The starting design is an antibody Fv, modelled against a helix and neighbouring residues of a Streptomyces LexA repressor DNA-binding domain-containing protein. Every complex here is computed, and every binding outcome is a prediction rather than a measurement.

Target sequence: MARHRVDYLTDTQERILRYIREQITERGEAPTVAEIGDHVGMTSRASVHYQLVELETKGAIAREPRRSRGIRLL

Starting design: VH: QVQLVQSGAEVKKPGSSVKVSCKASGGSFSDDLYHWVRQAPGQGLEWIGRIFPLKGITNYNQKFKGRATITADKSTSTAYMELSSLRSEDTAVYYCARQEIETNRGLAYWGQGTLVTVSS VL: QIQLTQSPSSLSASVGDRVTITCSASSSSNILYWYQQKPGKAPKAWIYYATNLASGVPSRFSGSGSGTDYTLTISSLQPEDFATYYCQQELGGVGTFGGGTKVEIK

Predicted starting complex, target first:
Amino acid sequence: MARHRVDYLTDTQERILRYIREQITERGEAPTVAEIGDHVGMTSRASVHYQLVELETKGAIAREPRRSRGIRLL
Amino acid sequence: QVQLVQSGAEVKKPGSSVKVSCKASGGSFSDDLYHWVRQAPGQGLEWIGRIFPLKGITNYNQKFKGRATITADKSTSTAYMELSSLRSEDTAVYYCARQEIETNRGLAYWGQGTLVTVSS
Amino acid sequence: QIQLTQSPSSLSASVGDRVTITCSASSSSNILYWYQQKPGKAPKAWIYYATNLASGVPSRFSGSGSGTDYTLTISSLQPEDFATYYCQQELGGVGTFGGGTKVEIK
Repeated sequence: MARHRVDYLTDTQERILRYIREQITERGEAPTVAEIGDHVGMTSRASVHYQLVELETKGAIAREPRRSRGIRLL
Repeated sequence: QVQLVQSGAEVKKPGSSVKVSCKASGGSFSDDLYHWVRQAPGQGLEWIGRIFPLKGITNYNQKFKGRATITADKSTSTAYMELSSLRSEDTAVYYCARQEIETNRGLAYWGQGTLVTVSS
Repeated sequence: QIQLTQSPSSLSASVGDRVTITCSASSSSNILYWYQQKPGKAPKAWIYYATNLASGVPSRFSGSGSGTDYTLTISSLQPEDFATYYCQQELGGVGTFGGGTKVEIK
């Protein structure tokens, strides 16, 4: 039997996930990595990508390869 | 072109420690994840842990927590894995592997492997 | 702790056969990878996100599945496909490999 898809999130991960949900709901499309970084105050693209990988592994999002707006909520 | 070159084979006695190095070239060292995976003779792949060098964040397989230490030196673009209190069952080929975080296509780049032999 | 169960552990098949390898996870995840490993060599990334072929992987390979149950299929087995195939899941920052499936050509 599969576990619950969303594990515990850090405060930063919750802020990122909330922003993603907000942008999809309000704009009809996911934010870019740059937009996420600006929103949560991260200047490094690698740091934002790290948080997105963590969100993926925790079952909160999925990412379409090679798409700048390819984040989807799960 | 991304390349991962590991340190040479080692023969160790039980109770000692080994530290394997993995020097990366090509790409930006600190921006990706570096994993350590081992394979005992005739056996499958076993994940040890990983490091995100930019932030120094590590994650370990529970089996190895307390014995394995994964570190990175950004100035030399080198990841390390140290395994302490060695036992004969730690005899294996130890691989480092690089995961590009941006594309997240798994462990796309592998080192050549380092044979560690633990014998009494 | 994530557990991945691959089945079968080994198989023998003839050139041209359809081969299916399964991977069952104890926990659901959208992140599942497949690796090919030949004797004496490091593994190669083969399939990412369950269904996407890595660069250079022949189109006779395919991946499917979601949640806890995944398959790797070779539509028409070729001699160069002799290898061991591993699934890997990432969940909560921890990677786990399946036990592997050795494919032997009859």

Numbering runs sequentially along each chain. Binder residues are marked VH or VL; all others belong to the target.

VH Leu33, VH Phe52, VH Ile57 and VH Ile101 gather around target Tyr50, while VH Arg50 forms a salt bridge with Glu54. The VL loops meet Glu56 and Thr57 further along the helix. Each round tests one replacement in the current lead, the best design so far.

Would ordering VL Gly93 to Tyr give a better binder? No, a far worse one is predicted. This CDR-L3 glycine only grazes target Glu54 and Thr57. With tyrosine, no reliable pose emerges, perhaps because its long ring cannot fit.

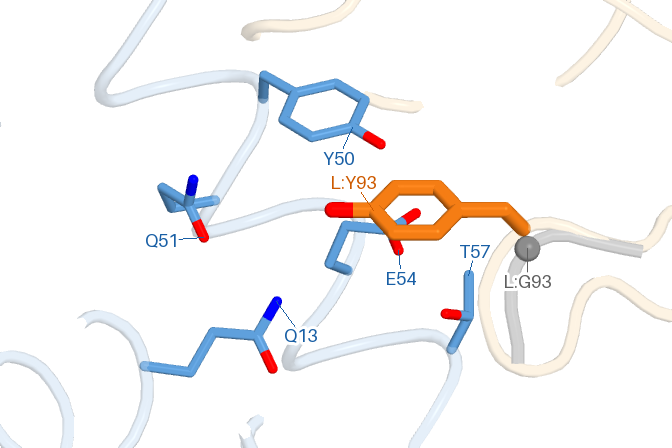
VL Gly93 to Tyr is overlaid on the earlier pose, old residue gray and new orange, with target Tyr50, Glu54 and Thr57 in blue. Only one of the repeated predictions is pictured each time, with dashes for its possible hydrogen bonds; only those that persist from model to model count as bonds in the text.

Would VH Ile101 to Val loosen the grip on the target? No, the predicted grip tightens, and this becomes the current lead. In CDR-H3, valine keeps isoleucine's contacts with target His49, Tyr50 and Val53 and the backbone hydrogen bond to Arg63, though VL Tyr49 stops resting against Glu56. The smaller side chain may fit more comfortably.

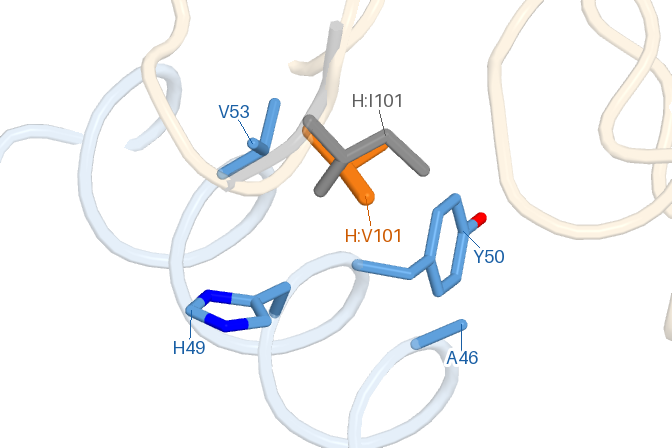
VH Ile101 to Val appears with target His49, Tyr50 and Val53.

Would VH Lys55 to Glu outcompete the current lead? Yes, it is predicted to, and the replacement carries forward. Lysine in CDR-H2 hardly reaches target Ser47, whereas glutamate hydrogen-bonds to it. A carboxylate is a good acceptor, which plausibly explains the gain.

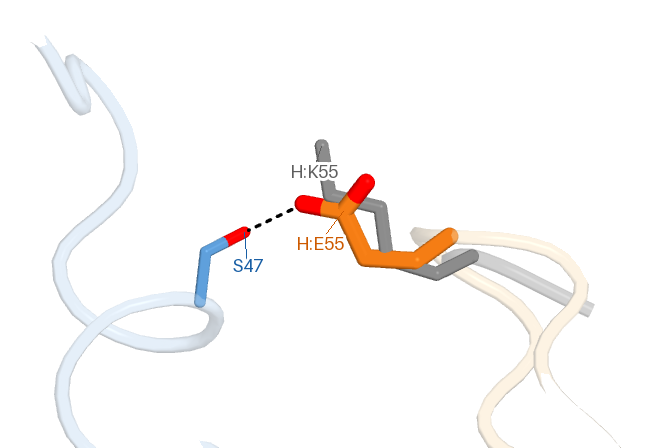
VH Lys55 to Glu appears beside target Ser47.

Does VH Arg50 to Asn make a stronger binder? No, predicted binding is far weaker. This CDR-H2 position trades its salt bridge with target Glu54 for a hydrogen bond to Tyr50. The pose shifts, bringing VL against Pro65 and taking VL Ile31 off Thr57, so the charge pair probably anchors the Fv.

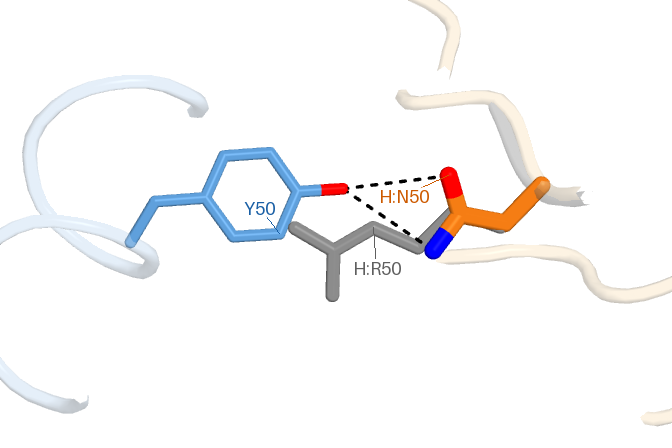
VH Arg50 to Asn appears with target Tyr50, the old binder overlaid on the new pose.

Would ordering VL Gly93 to His improve on the current lead? No, an equivalent binder is predicted. Like glycine, histidine only brushes target Glu54 and Thr57, while VL Gly92 gains a backbone-to-backbone hydrogen bond with Thr57. The position seems to accept this ring, though not the larger tyrosine.

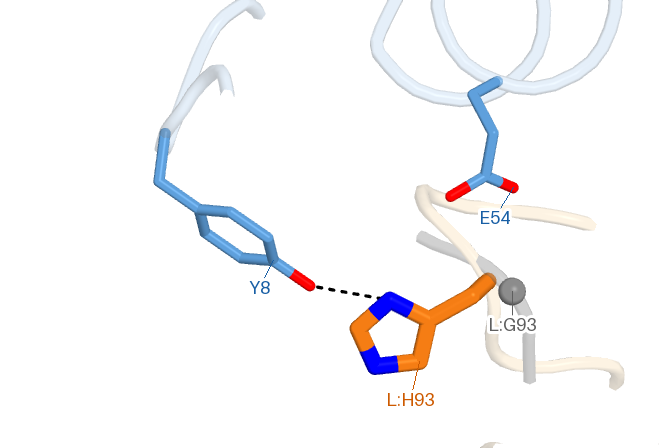
VL Gly93 to His appears with target Tyr8 and Glu54.

If VH Phe52 to Asn were made, would it lose grip? Yes, its modelled grip loosens greatly. The CDR-H2 phenylalanine covers target Ala46, Ser47 and Tyr50, while asparagine keeps only Tyr50. VH Leu54 and VH Glu55 pick up contacts on that patch but apparently cannot substitute for a broad aromatic face.

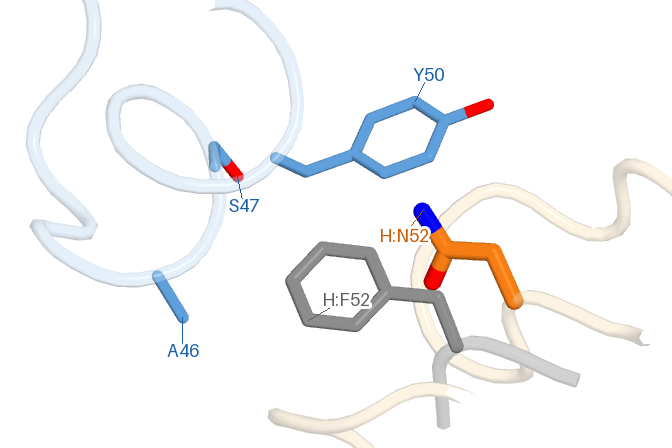
VH Phe52 to Asn appears with target Ala46, Ser47 and Tyr50.

Would VL Glu90 to Leu outcompete the current lead? Plausibly not; they are predicted to be evenly matched. This CDR-L3 glutamate rests against target Thr57 but lies near the like charge of Glu54. Leucine removes that charge and most of the contact, effects that may cancel.

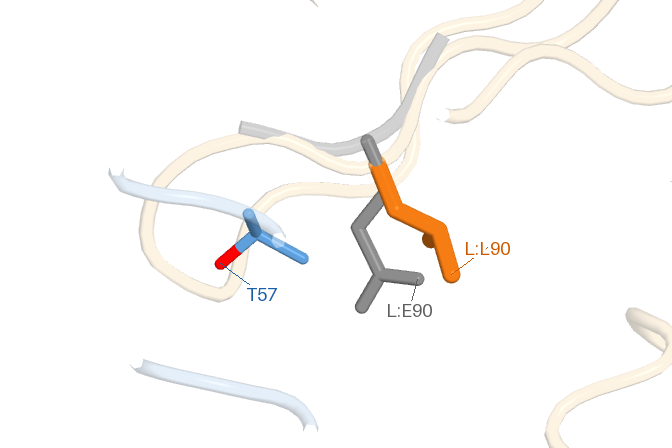
VL Glu90 to Leu appears beside target Thr57.

Is the VH Asn104 to Asp variant a stronger binder? No, it is computed to be much weaker. The CDR-H3 asparagine touches target Val53 and hydrogen-bonds to Glu56, whereas aspartate merely skims Val53 and Arg63. Exchanging a hydrogen-bond donor for a negative charge probably introduces repulsion from Glu56.

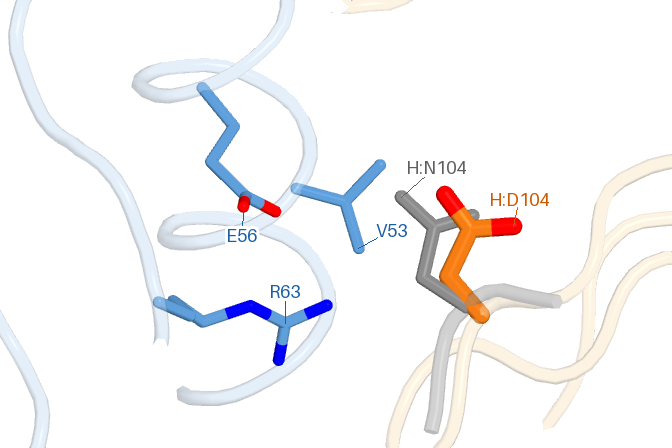
VH Asn104 to Asp appears with target Val53, Glu56 and Arg63.

Would ordering VL Glu90 to Gln deliver a better binder? No, the prediction is for an equivalent one. Glutamine keeps glutamate's shape without the charge near target Glu54, yet it too retains only a faint contact with Thr57. Neutralizing this position appears to bring no net benefit.

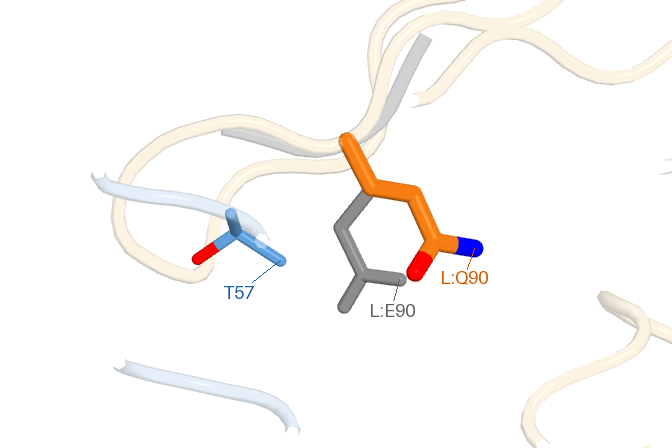
VL Glu90 to Gln appears beside target Thr57.

Would VH Val101 to Tyr cost the binder its grip? Yes, the predicted grip loosens sharply. Valine nestles against target His49, Tyr50 and Val53, but the tyrosine variant cannot be placed with confidence. A bulky ring probably overfills this site.

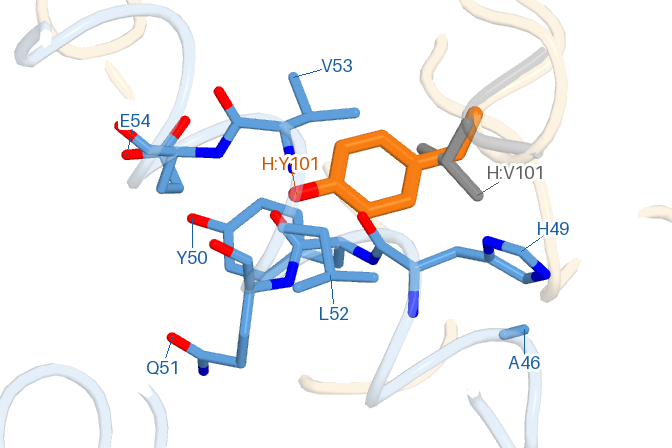
VH Val101 to Tyr is overlaid on the earlier pose, with target His49, Tyr50 and Val53.

Would VL Ile31 to Tyr beat the current lead to the target? No, it is expected to lose. Isoleucine in CDR-L1 spans target Glu56 and Thr57. Tyrosine contacts and hydrogen-bonds to Glu56 but gives up Thr57, and VL Tyr49 loses its own bond to Glu56. The new bond seems merely to displace an existing one.

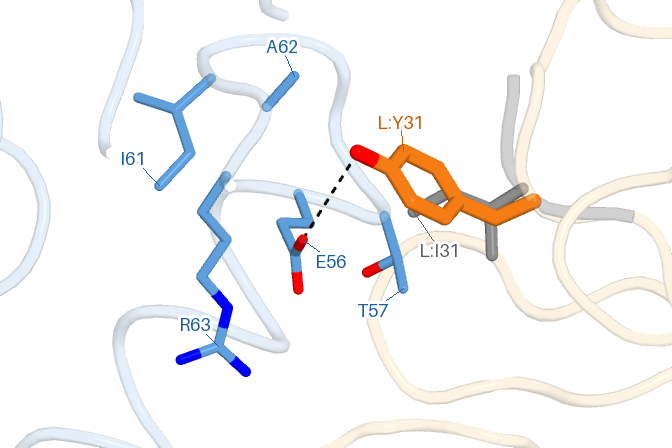
VL Ile31 to Tyr appears with target Glu56, Thr57 and Arg63.

Does VL Glu90 to Ile bind more strongly? No, it is predicted to bind about as well. The charge near target Glu54 disappears and contact with Thr57 fades, while neighbouring VL Leu91 settles against that threonine. These shifts appear to balance out.

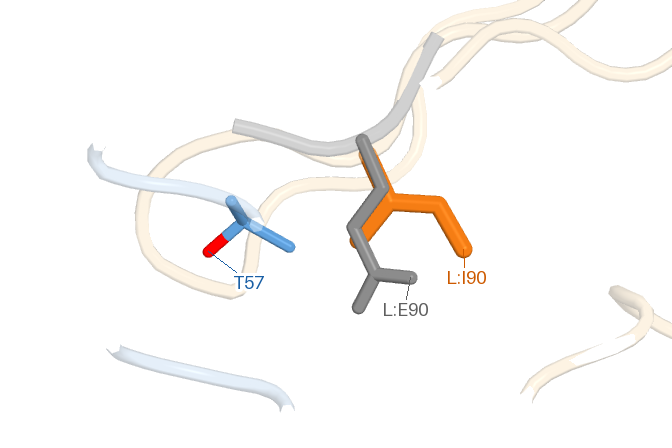
VL Glu90 to Ile appears beside target Thr57.

Would ordering VH Val101 to His yield a better binder? No, the predicted binder is far worse. Valine's fit against target His49, Tyr50 and Val53 gives way to an uncertain pose. Taken with tyrosine and isoleucine, this suggests a site suited to a small aliphatic side chain.

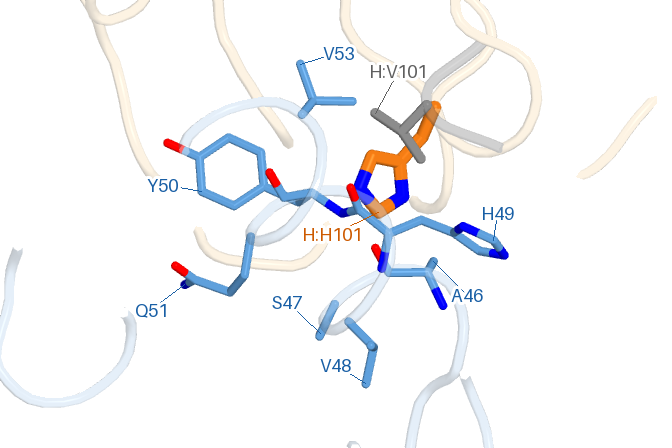
VH Val101 to His is overlaid on the earlier pose, with target His49, Tyr50 and Val53.

If VL Ser27 to Thr were made, would its grip slip? No, the computed grip stays about the same. Neither residue makes lasting contact with the target from this CDR-L1 position. Elsewhere, VH Val101 leaves Val53 and VH Asn104 loses its bond to Glu56, at no evident cost.

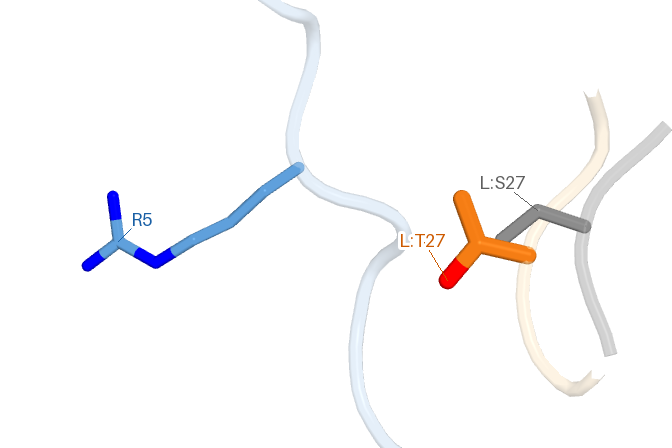
VL Ser27 to Thr appears with target Arg5.

Would VL Ser29 to Ile outcompete the current lead? Yes, by a wide predicted margin, and it takes over. Neither residue holds a steady target contact, but VL Asn30 gains a hydrogen bond to the Thr57 backbone, VL Leu91 meets Lys58, and VH Arg50 hydrogen-bonds to Tyr50. Meanwhile VH Val101 and VH Asn104 leave Val53, and the latter loses its bond to Glu56. Isoleucine may act indirectly by reshaping CDR-L1, though the contacts do not establish how.

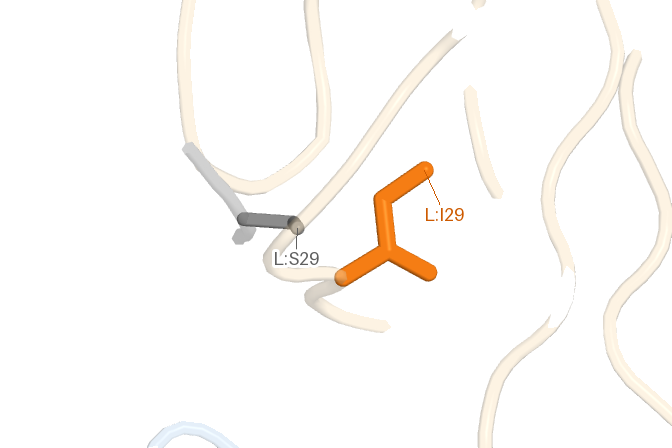
VL Ser29 to Ile appears with no target residue near enough to draw.

Is the VL Glu90 to Asp variant a stronger binder? No, its predicted binding is about the same. The shorter acid scarcely reaches target Thr57, where glutamate rests. VL Asn30 gains contact with His4 and a hydrogen bond to its backbone, without a net advantage.

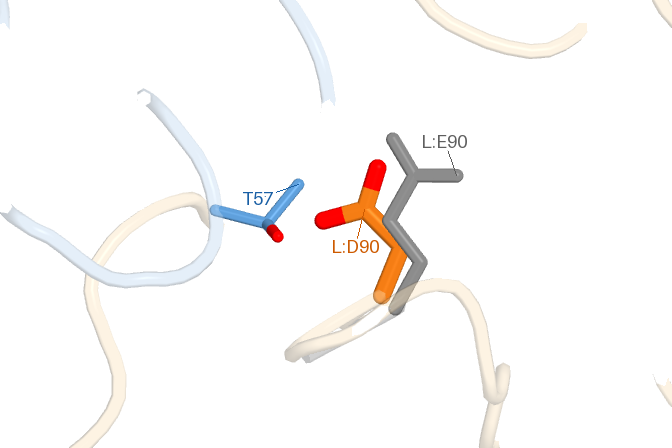
VL Glu90 to Asp appears beside target Thr57.

The best design overall combines VH Ile101 to Val, VH Lys55 to Glu and VL Ser29 to Ile. It is predicted to bind far better than the start, with a confidently modelled interface.

Its sequence: VH: QVQLVQSGAEVKKPGSSVKVSCKASGGSFSDDLYHWVRQAPGQGLEWIGRIFPLEGITNYNQKFKGRATITADKSTSTAYMELSSLRSEDTAVYYCARQEVETNRGLAYWGQGTLVTVSS VL: QIQLTQSPSSLSASVGDRVTITCSASSSINILYWYQQKPGKAPKAWIYYATNLASGVPSRFSGSGSGTDYTLTISSLQPEDFATYYCQQELGGVGTFGGGTKVEIK

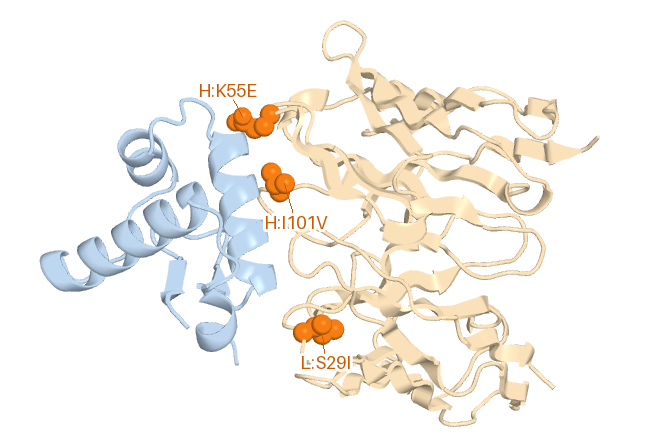
The whole complex shows the target in pale blue, the binder in pale orange and the replaced side chains as orange spheres.

For this target, the predictions favor nonpolar cover around Tyr50, with an aromatic ring at VH 52 and a compact valine at VH 101. They also favor well-matched polar partners: VH Arg50 for Glu54, VH Glu55 for Ser47, and VL Tyr49 for Glu56. Isoleucine suits VL 31, across Glu56 and Thr57, and also VL 29, outside direct contact. VL 90 tolerates acidic, neutral polar and aliphatic side chains alike.

The predictions argue against rings at VH 101, tyrosine at VL 31 or VL 93, and asparagine at VH 50 or VH 52. They also disfavor aspartate at VH 104, probably for its charge, since the best design does without that position's hydrogen bond to Glu56.